The target is an ArsR-type helix-turn-helix domain from a bacterium of the FCB group. The site spans its N-terminal helical stretch, its C-terminal helix and a short segment between them, and the binder is a nanobody, numbered sequentially along its chain.

Target sequence: MDERQDWMETEEELAGVFQALSDPLRLRFLELLPKEKIREPISVCDLAKRLGVSQPNASHHLKILRSAGLIRCHKQGGCSYYQVDSDQVNTAMRHMEARLETV

Starting nanobody: QVQLQESGGGLVQAGGSLRLSCAASGRTSRIPIMGWFRQAPGKEREFVAAIKLLRNKTNYADSVKGRFTISRDNAKNTVYLQMNSLKPEDTAVYYCAAGRSFGERRPPDYWGQGTQVTVSS

The predicted pose of the binder on its target:
């Protein structure tokens, strides 16, 4: 890759975050998942139960959030546990605000 | 506006390591990219490494890939450059930079004062 060409945050990078947020079920997952240090991890099974959806459906939505960088995955003993990456959520909001400023 | 303050420079023997820090203050919440450039005596300033704050995507100059690592601490608005396996040709003033783009057509908007790194043979 040519390091001398301009390197900048793209519209696709930022839009990907908003696409991942654009779903009522994914918003509910973000509300239920731990925001900071994982003290009481919650399983995909428990998340699916609380929201009345199947485990495969929950896993699908969690993969979308993870692919956008909005949640982090921690694996222990073959189990997947997720935590919200609040810094990344907030970064996307701040960067959108910056793009709305004139000049 | 935004102020950038570098620290961590110094003298080190070839093969050694240093860790540079860059603390950002002011209106920092809107800066999408932070990174490092360097300038050796008699040479033009050159890109070293950068990190996009969204997704922590990184970019490195070929001359430092595998030896240097850029990282950040969100809580402290601080970016780090871990420099390992240092060579005499890494001797330069290292500048922290920040802005919307890192490139020749659109260079970074903000620059630090620089910190000297000297690698002795």

At the start, CDR2 lies against target Trp7, Glu13 and a patch around Leu14 and Ala92, CDR3 follows the target's N-terminus, and CDR1 reaches target Arg94 and Glu101. All structures and binding changes here come from computer prediction, and none is measured.

## Variant 1: N56H and S101V

Binder Asn56 grazes target Gln88, while Ser101 rests on target Met8. Predicted binding with N56H and S101V worsens sharply. The model finds no reliable pose, so the contacts cannot say which replacement is responsible.

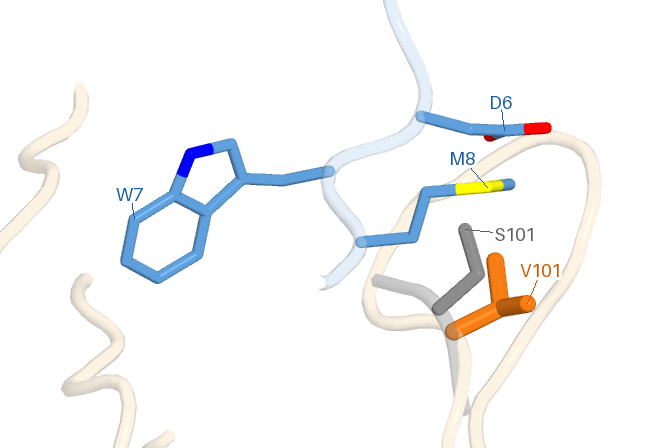
S101V near target Asp6, Trp7 and Met8, with the old side chain gray, the new one orange and target residues blue. Here and below, any dashes link polar atoms that lie close in one sampled model; a bond that most other predictions lack is treated as absent in the text.

## Variant 2: K52N and S101K

Binder Lys52 lies against target Trp7 and Met8 and forms a salt bridge with Glu13; Ser101 touches Met8. Under K52N and S101K, predicted affinity drops steeply, and the pose becomes uncertain. Asparagine is short and neutral, so losing the salt bridge is a plausible cause, though Lys101 may contribute.

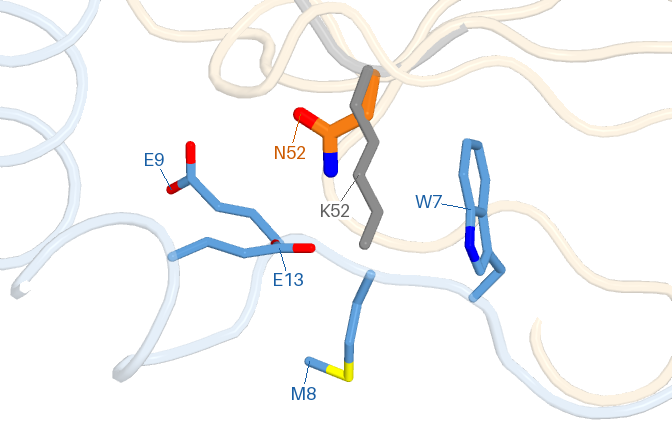
K52N laid onto the earlier pose, near target Trp7, Met8, Glu9 and Glu13.

## Variant 3: R55P and T58V

Binder Arg55 hydrogen-bonds to target Ser67 and Gln88 and leans on Ala68 and Gly69. Thr58 only brushes target Trp7. Relative to the current lead, R55P with T58V gives a much poorer predicted binder, with no dependable pose. Proline restricts the backbone and donates no hydrogen bonds, which could disrupt this turn.

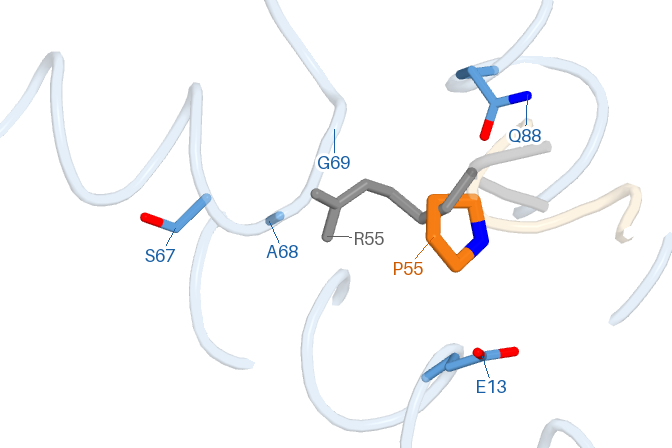
R55P with target Ser67, Ala68, Gly69 and Gln88.

## Variant 4: P32G and R100F

Binder Pro32 sits on target Glu9, and Arg100 skims target residues 7 to 9. For P32G with R100F, the model expects binding to rise, and both are carried forward.

The pose shifts. Phe100 packs against target His95, Ala98 and Arg99, and its backbone hydrogen-bonds to Thr10. Gly32 makes little contact, while binder Ile33 gains target Thr10 and Phe47 gains Met8. The ring probably suits this surface better than a positive charge beside Arg99 would, and glycine may make room, but their contributions are not separated.

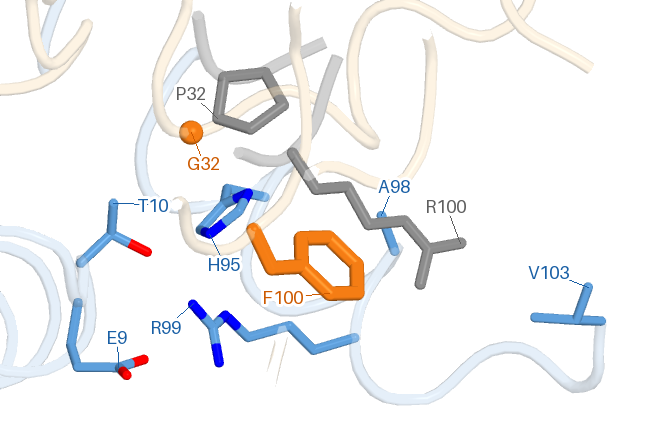
R100F and P32G with target Glu9, Thr10, His95, Ala98 and Arg99.

## Variant 5: K52R and T58Y

Binder Lys52 now hydrogen-bonds to the backbone of target Trp7 and Glu9, touches Thr10 and pairs with Glu13. Thr58 still brushes Trp7. K52R with T58Y greatly weakens the modelled interaction. Arg52 keeps the salt bridge but loses Glu9 and Thr10, and Tyr58 finds no stable partner. Lysine's compact tip may fit the backbone carbonyls better than arginine's broad one.

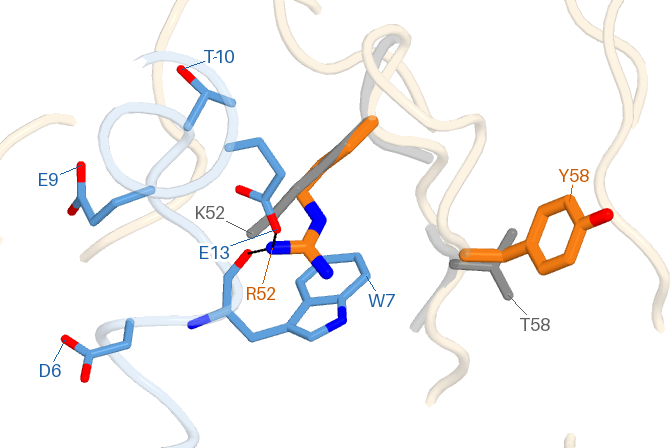
K52R and T58Y with target Trp7, Glu9, Thr10 and Glu13.

## Variant 6: R55K and G103A

Binder Arg55 contacts target Ser67, Ala68 and Gln88, while Gly103 grazes target Gln5, Met8 and Glu9. Under R55K and G103A, predicted binding is better, and this becomes the current lead.

Both new residues keep the old contacts, so these do not explain the gain. Elsewhere, binder Lys57 meets target Trp7, and Asn59 and the Tyr60 backbone hydrogen-bond to target Arg4. A subtle reseating may be responsible.

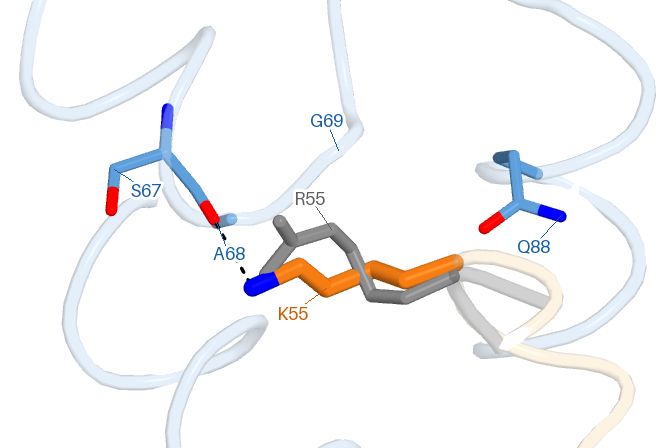
R55K with target Ser67, Ala68, Gly69 and Gln88.

## Variant 7: N56G and F100L

Binder Asn56 skims target Gln88, and Phe100 covers target His95, Ala98 and Arg99. Predicted binding with N56G and F100L worsens greatly. Leu100 keeps its backbone bond but packs only against His95, suggesting that leucine cannot span the patch. Gly56 may also loosen CDR2, where binder Leu53 loses its bond to Gln88.

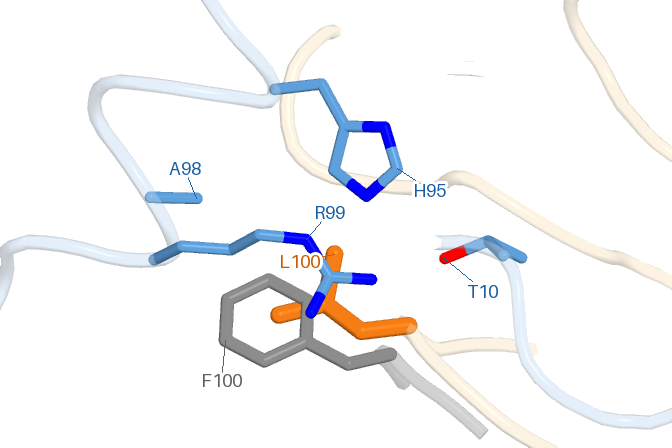
F100L with target Thr10, His95, Ala98 and Arg99.

## Variant 8: K52R and S101R

Binder Lys52 links target Trp7, Glu9, Thr10 and Glu13, and Ser101 hydrogen-bonds to Glu9. Under K52R and S101R, computed affinity moves far downward. The pose shifts, and Arg101 forms salt bridges with target Asp6 and Glu11, but Arg52 lacks both of lysine's backbone contacts. Extra charge pairs apparently do not make up for the altered fit.

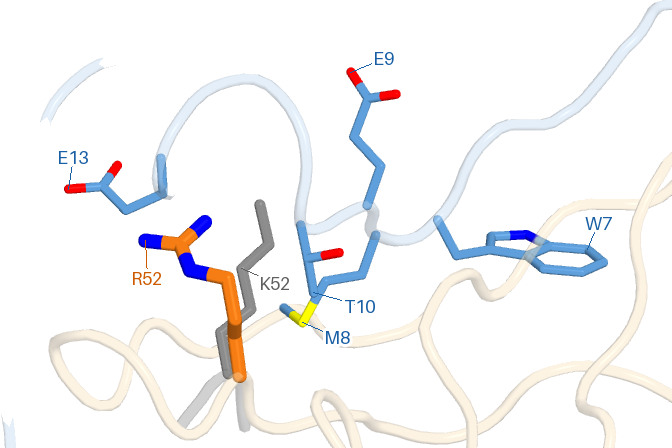
K52R with target Trp7, Met8, Glu9, Thr10 and Glu13.

## Variant 9: R27F and R105K

Binder Arg27 pairs with target Glu101, and Arg105 with target Glu9. R27F with R105K makes a poorer predicted binder than the current lead. Phe27 touches Glu101 but cannot complement its charge, and Lys105 merely brushes target Met1. The two lost salt bridges probably account for the decline.

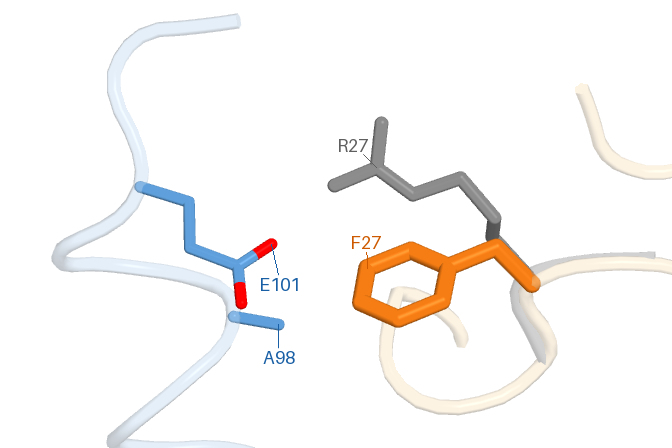
R27F with target Ala98 and Glu101.

## Variant 10: K52N and E104Q

Binder Lys52 holds the target backbone and Glu13, while Glu104 lies on target Gln5 and bonds to it through the backbone. For K52N with E104Q, the model expects binding to fall a long way, and no credible pose emerges. Glutamine could in principle keep Glu104's contacts, so suspicion again falls on Asn52.

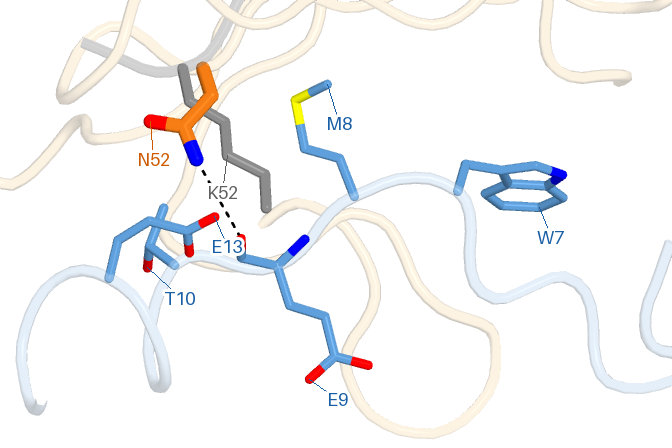
K52N with target Trp7, Glu9, Thr10 and Glu13.

## Variant 11: F100M and A103Q

Binder Phe100 spans target His95, Ala98 and Arg99; Ala103 lightly touches target Gln5, Met8 and Glu9. F100M with A103Q severely weakens the predicted interaction. Gln103 gains a hydrogen bond to Glu9, but Met100 packs only on Arg99, and binder Ile33 and Ala50 leave target Trp7. A flexible chain seems a poor substitute for a flat ring.

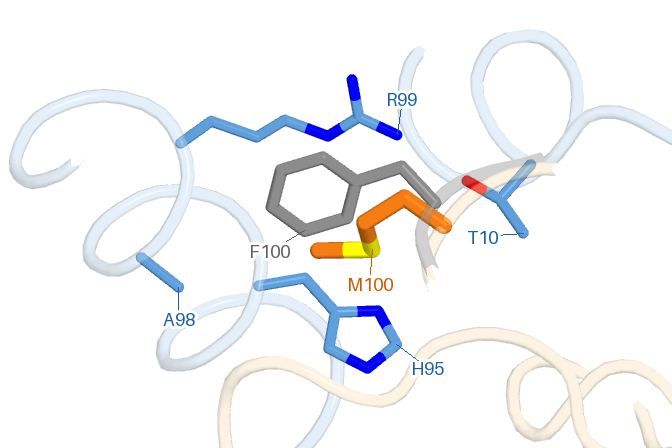
F100M with target Thr10, His95, Ala98 and Arg99.

## Variant 12: T58V and F100W

Binder Thr58 grazes target Trp7, and Phe100 rests on the target's C-terminal helix. Under T58V and F100W, predicted binding is essentially unaffected, and the current lead stays. Trp100 covers target His95, Ala98 and Arg99 and still bonds to Thr10, supporting a preference for large aromatics. Val58 sits much as threonine does, which points to proline as the problem in variant 3.

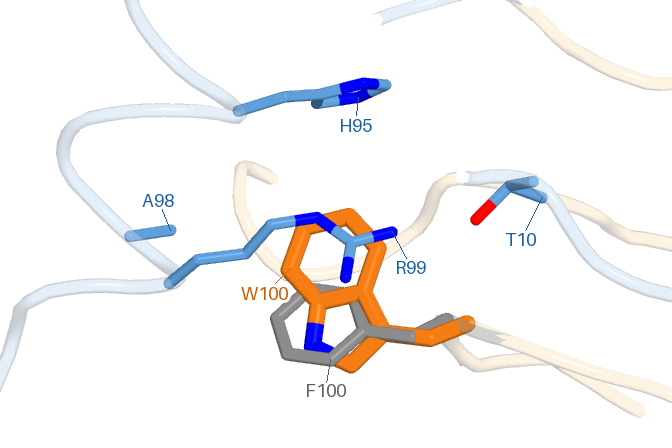
F100W with target Thr10, His95, Ala98 and Arg99.

## Variant 13: L54I and F102N

Binder Leu54 nestles among target Glu13, Leu14, Thr91 and Ala92. Phe102 packs on target Met8, and their backbones hydrogen-bond. Predicted binding with L54I and F102N worsens drastically, leaving no trustworthy pose. Isoleucine branches closer to the backbone and may fit badly, while asparagine gives up a hydrophobic surface; either could be responsible.

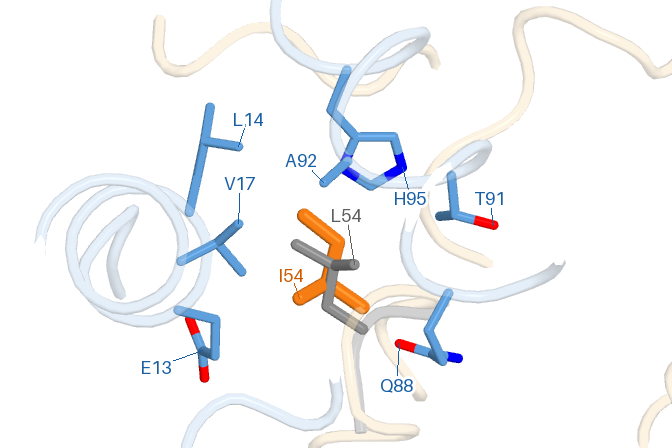
L54I with target Glu13, Leu14, Thr91 and Ala92.

## Variant 14: T58S and N59V

Binder Thr58 skims target Trp7, while Asn59 packs on it and hydrogen-bonds to target Arg4. Under T58S and N59V, modelled affinity moves downward. Val59 keeps Trp7 but has no polar group for Arg4, and Ser58 makes no lasting contact. Binder Ile33 and Ala50 also lose Trp7, so the missing bond may help seat this whole face.

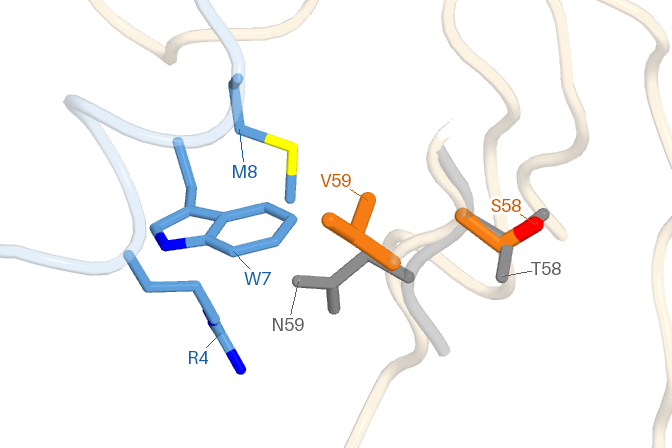
N59V and T58S with target Arg4, Trp7 and Met8.

## Variant 15: L53I and F100H

Binder Leu53 bonds through its backbone to target Gln88, and Phe100 covers target His95, Ala98 and Arg99. Relative to the current lead, L53I with F100H is predicted to be a poorer binder. Ile53 keeps its bond and adds target Thr91, but His100 packs only against Arg99. The smaller, more polar ring is the likelier cause.

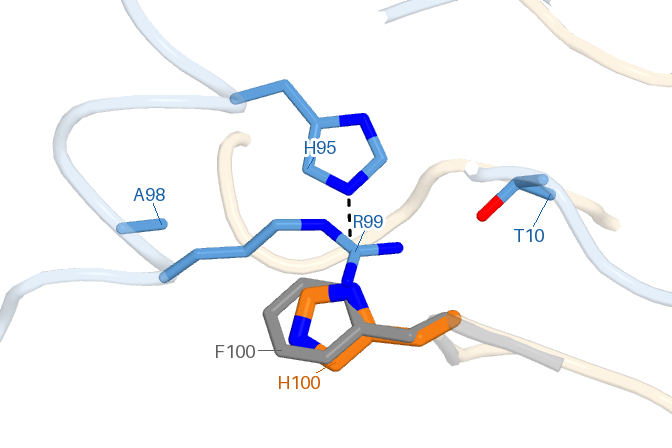
F100H with target Thr10, His95, Ala98 and Arg99.

## Variant 16: I33A and K55G

Binder Ile33 packs against target Trp7, Met8 and Thr10, while Lys55 contacts target Ser67, Ala68 and Gln88. For I33A with K55G, the model expects binding to fall steeply and cannot place the binder reliably. Both replacements strip away contacting side chains, probably leaving gaps in two parts of the site.

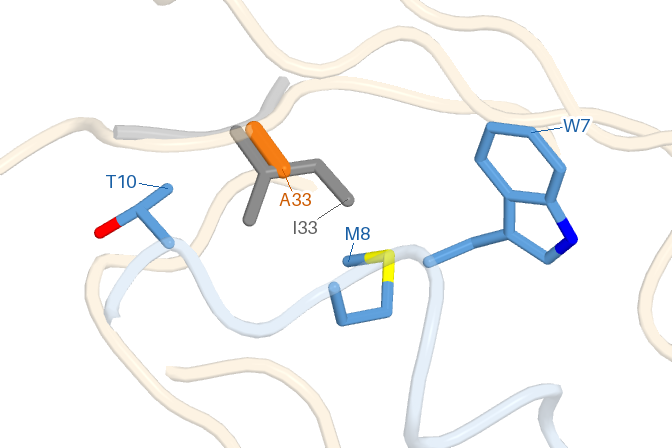
I33A with target Trp7, Met8 and Thr10.

## Variant 17: G32L and L54N

Binder Gly32 grazes target Thr10 and His95, and Leu54 fills the patch around target Leu14 and Ala92. G32L with L54N greatly weakens the predicted interaction. Leu32 reaches His95, while Asn54 hydrogen-bonds to target Gln88 and keeps Thr91 but loses Glu13, Leu14 and Ala92. An amide probably suits this largely nonpolar patch poorly, and added bulk at 32 may compound the loss.

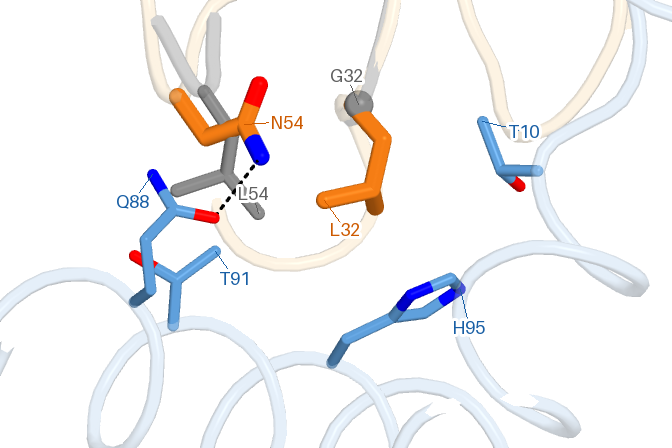
L54N and G32L near target Thr10, Gln88, Thr91 and His95, with the old binder laid onto the new pose.

## The resulting design

The best design is variant 6, carrying P32G, R55K, R100F and G103A. It is predicted to bind far better than the start, with a confidently modelled interface.

Final nanobody: QVQLQESGGGLVQAGGSLRLSCAASGRTSRIGIMGWFRQAPGKEREFVAAIKLLKNKTNYADSVKGRFTISRDNAKNTVYLQMNSLKPEDTAVYYCAAGFSFAERRPPDYWGQGTQVTVSS

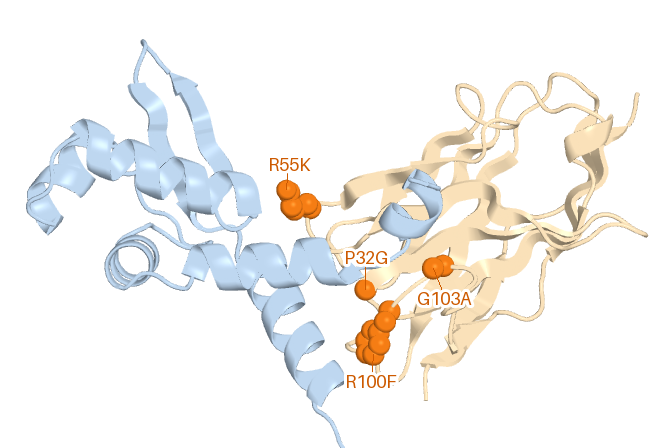
The final complex, with the target pale blue, the binder pale orange and the changed side chains as orange spheres.

## What this target wants

Because replacements come in pairs, the firmest lessons come from positions changed repeatedly. The predictions favor a large aromatic, phenylalanine or tryptophan, at binder position 100 to cover target His95, Ala98 and Arg99. They favor lysine at 52, reaching both the target backbone and Glu13, and leucine at 54 against target Leu14, Thr91 and Ala92.

With less evidence, they favor hydrophobic Ile33 and Phe102 around target Trp7 and Met8, a long basic residue at 55, and glycine at 32. Around the edge, binder Asn59 supplies a hydrogen bond to target Arg4, and Arg27 and Arg105 pair with target Glu101 and Glu9.

The choices to avoid, on these predictions, are leucine, methionine or histidine at 100, arginine or asparagine at 52, isoleucine or asparagine at 54, and proline or glycine at 55. New polar contacts do not appear to repay lost packing at these anchors.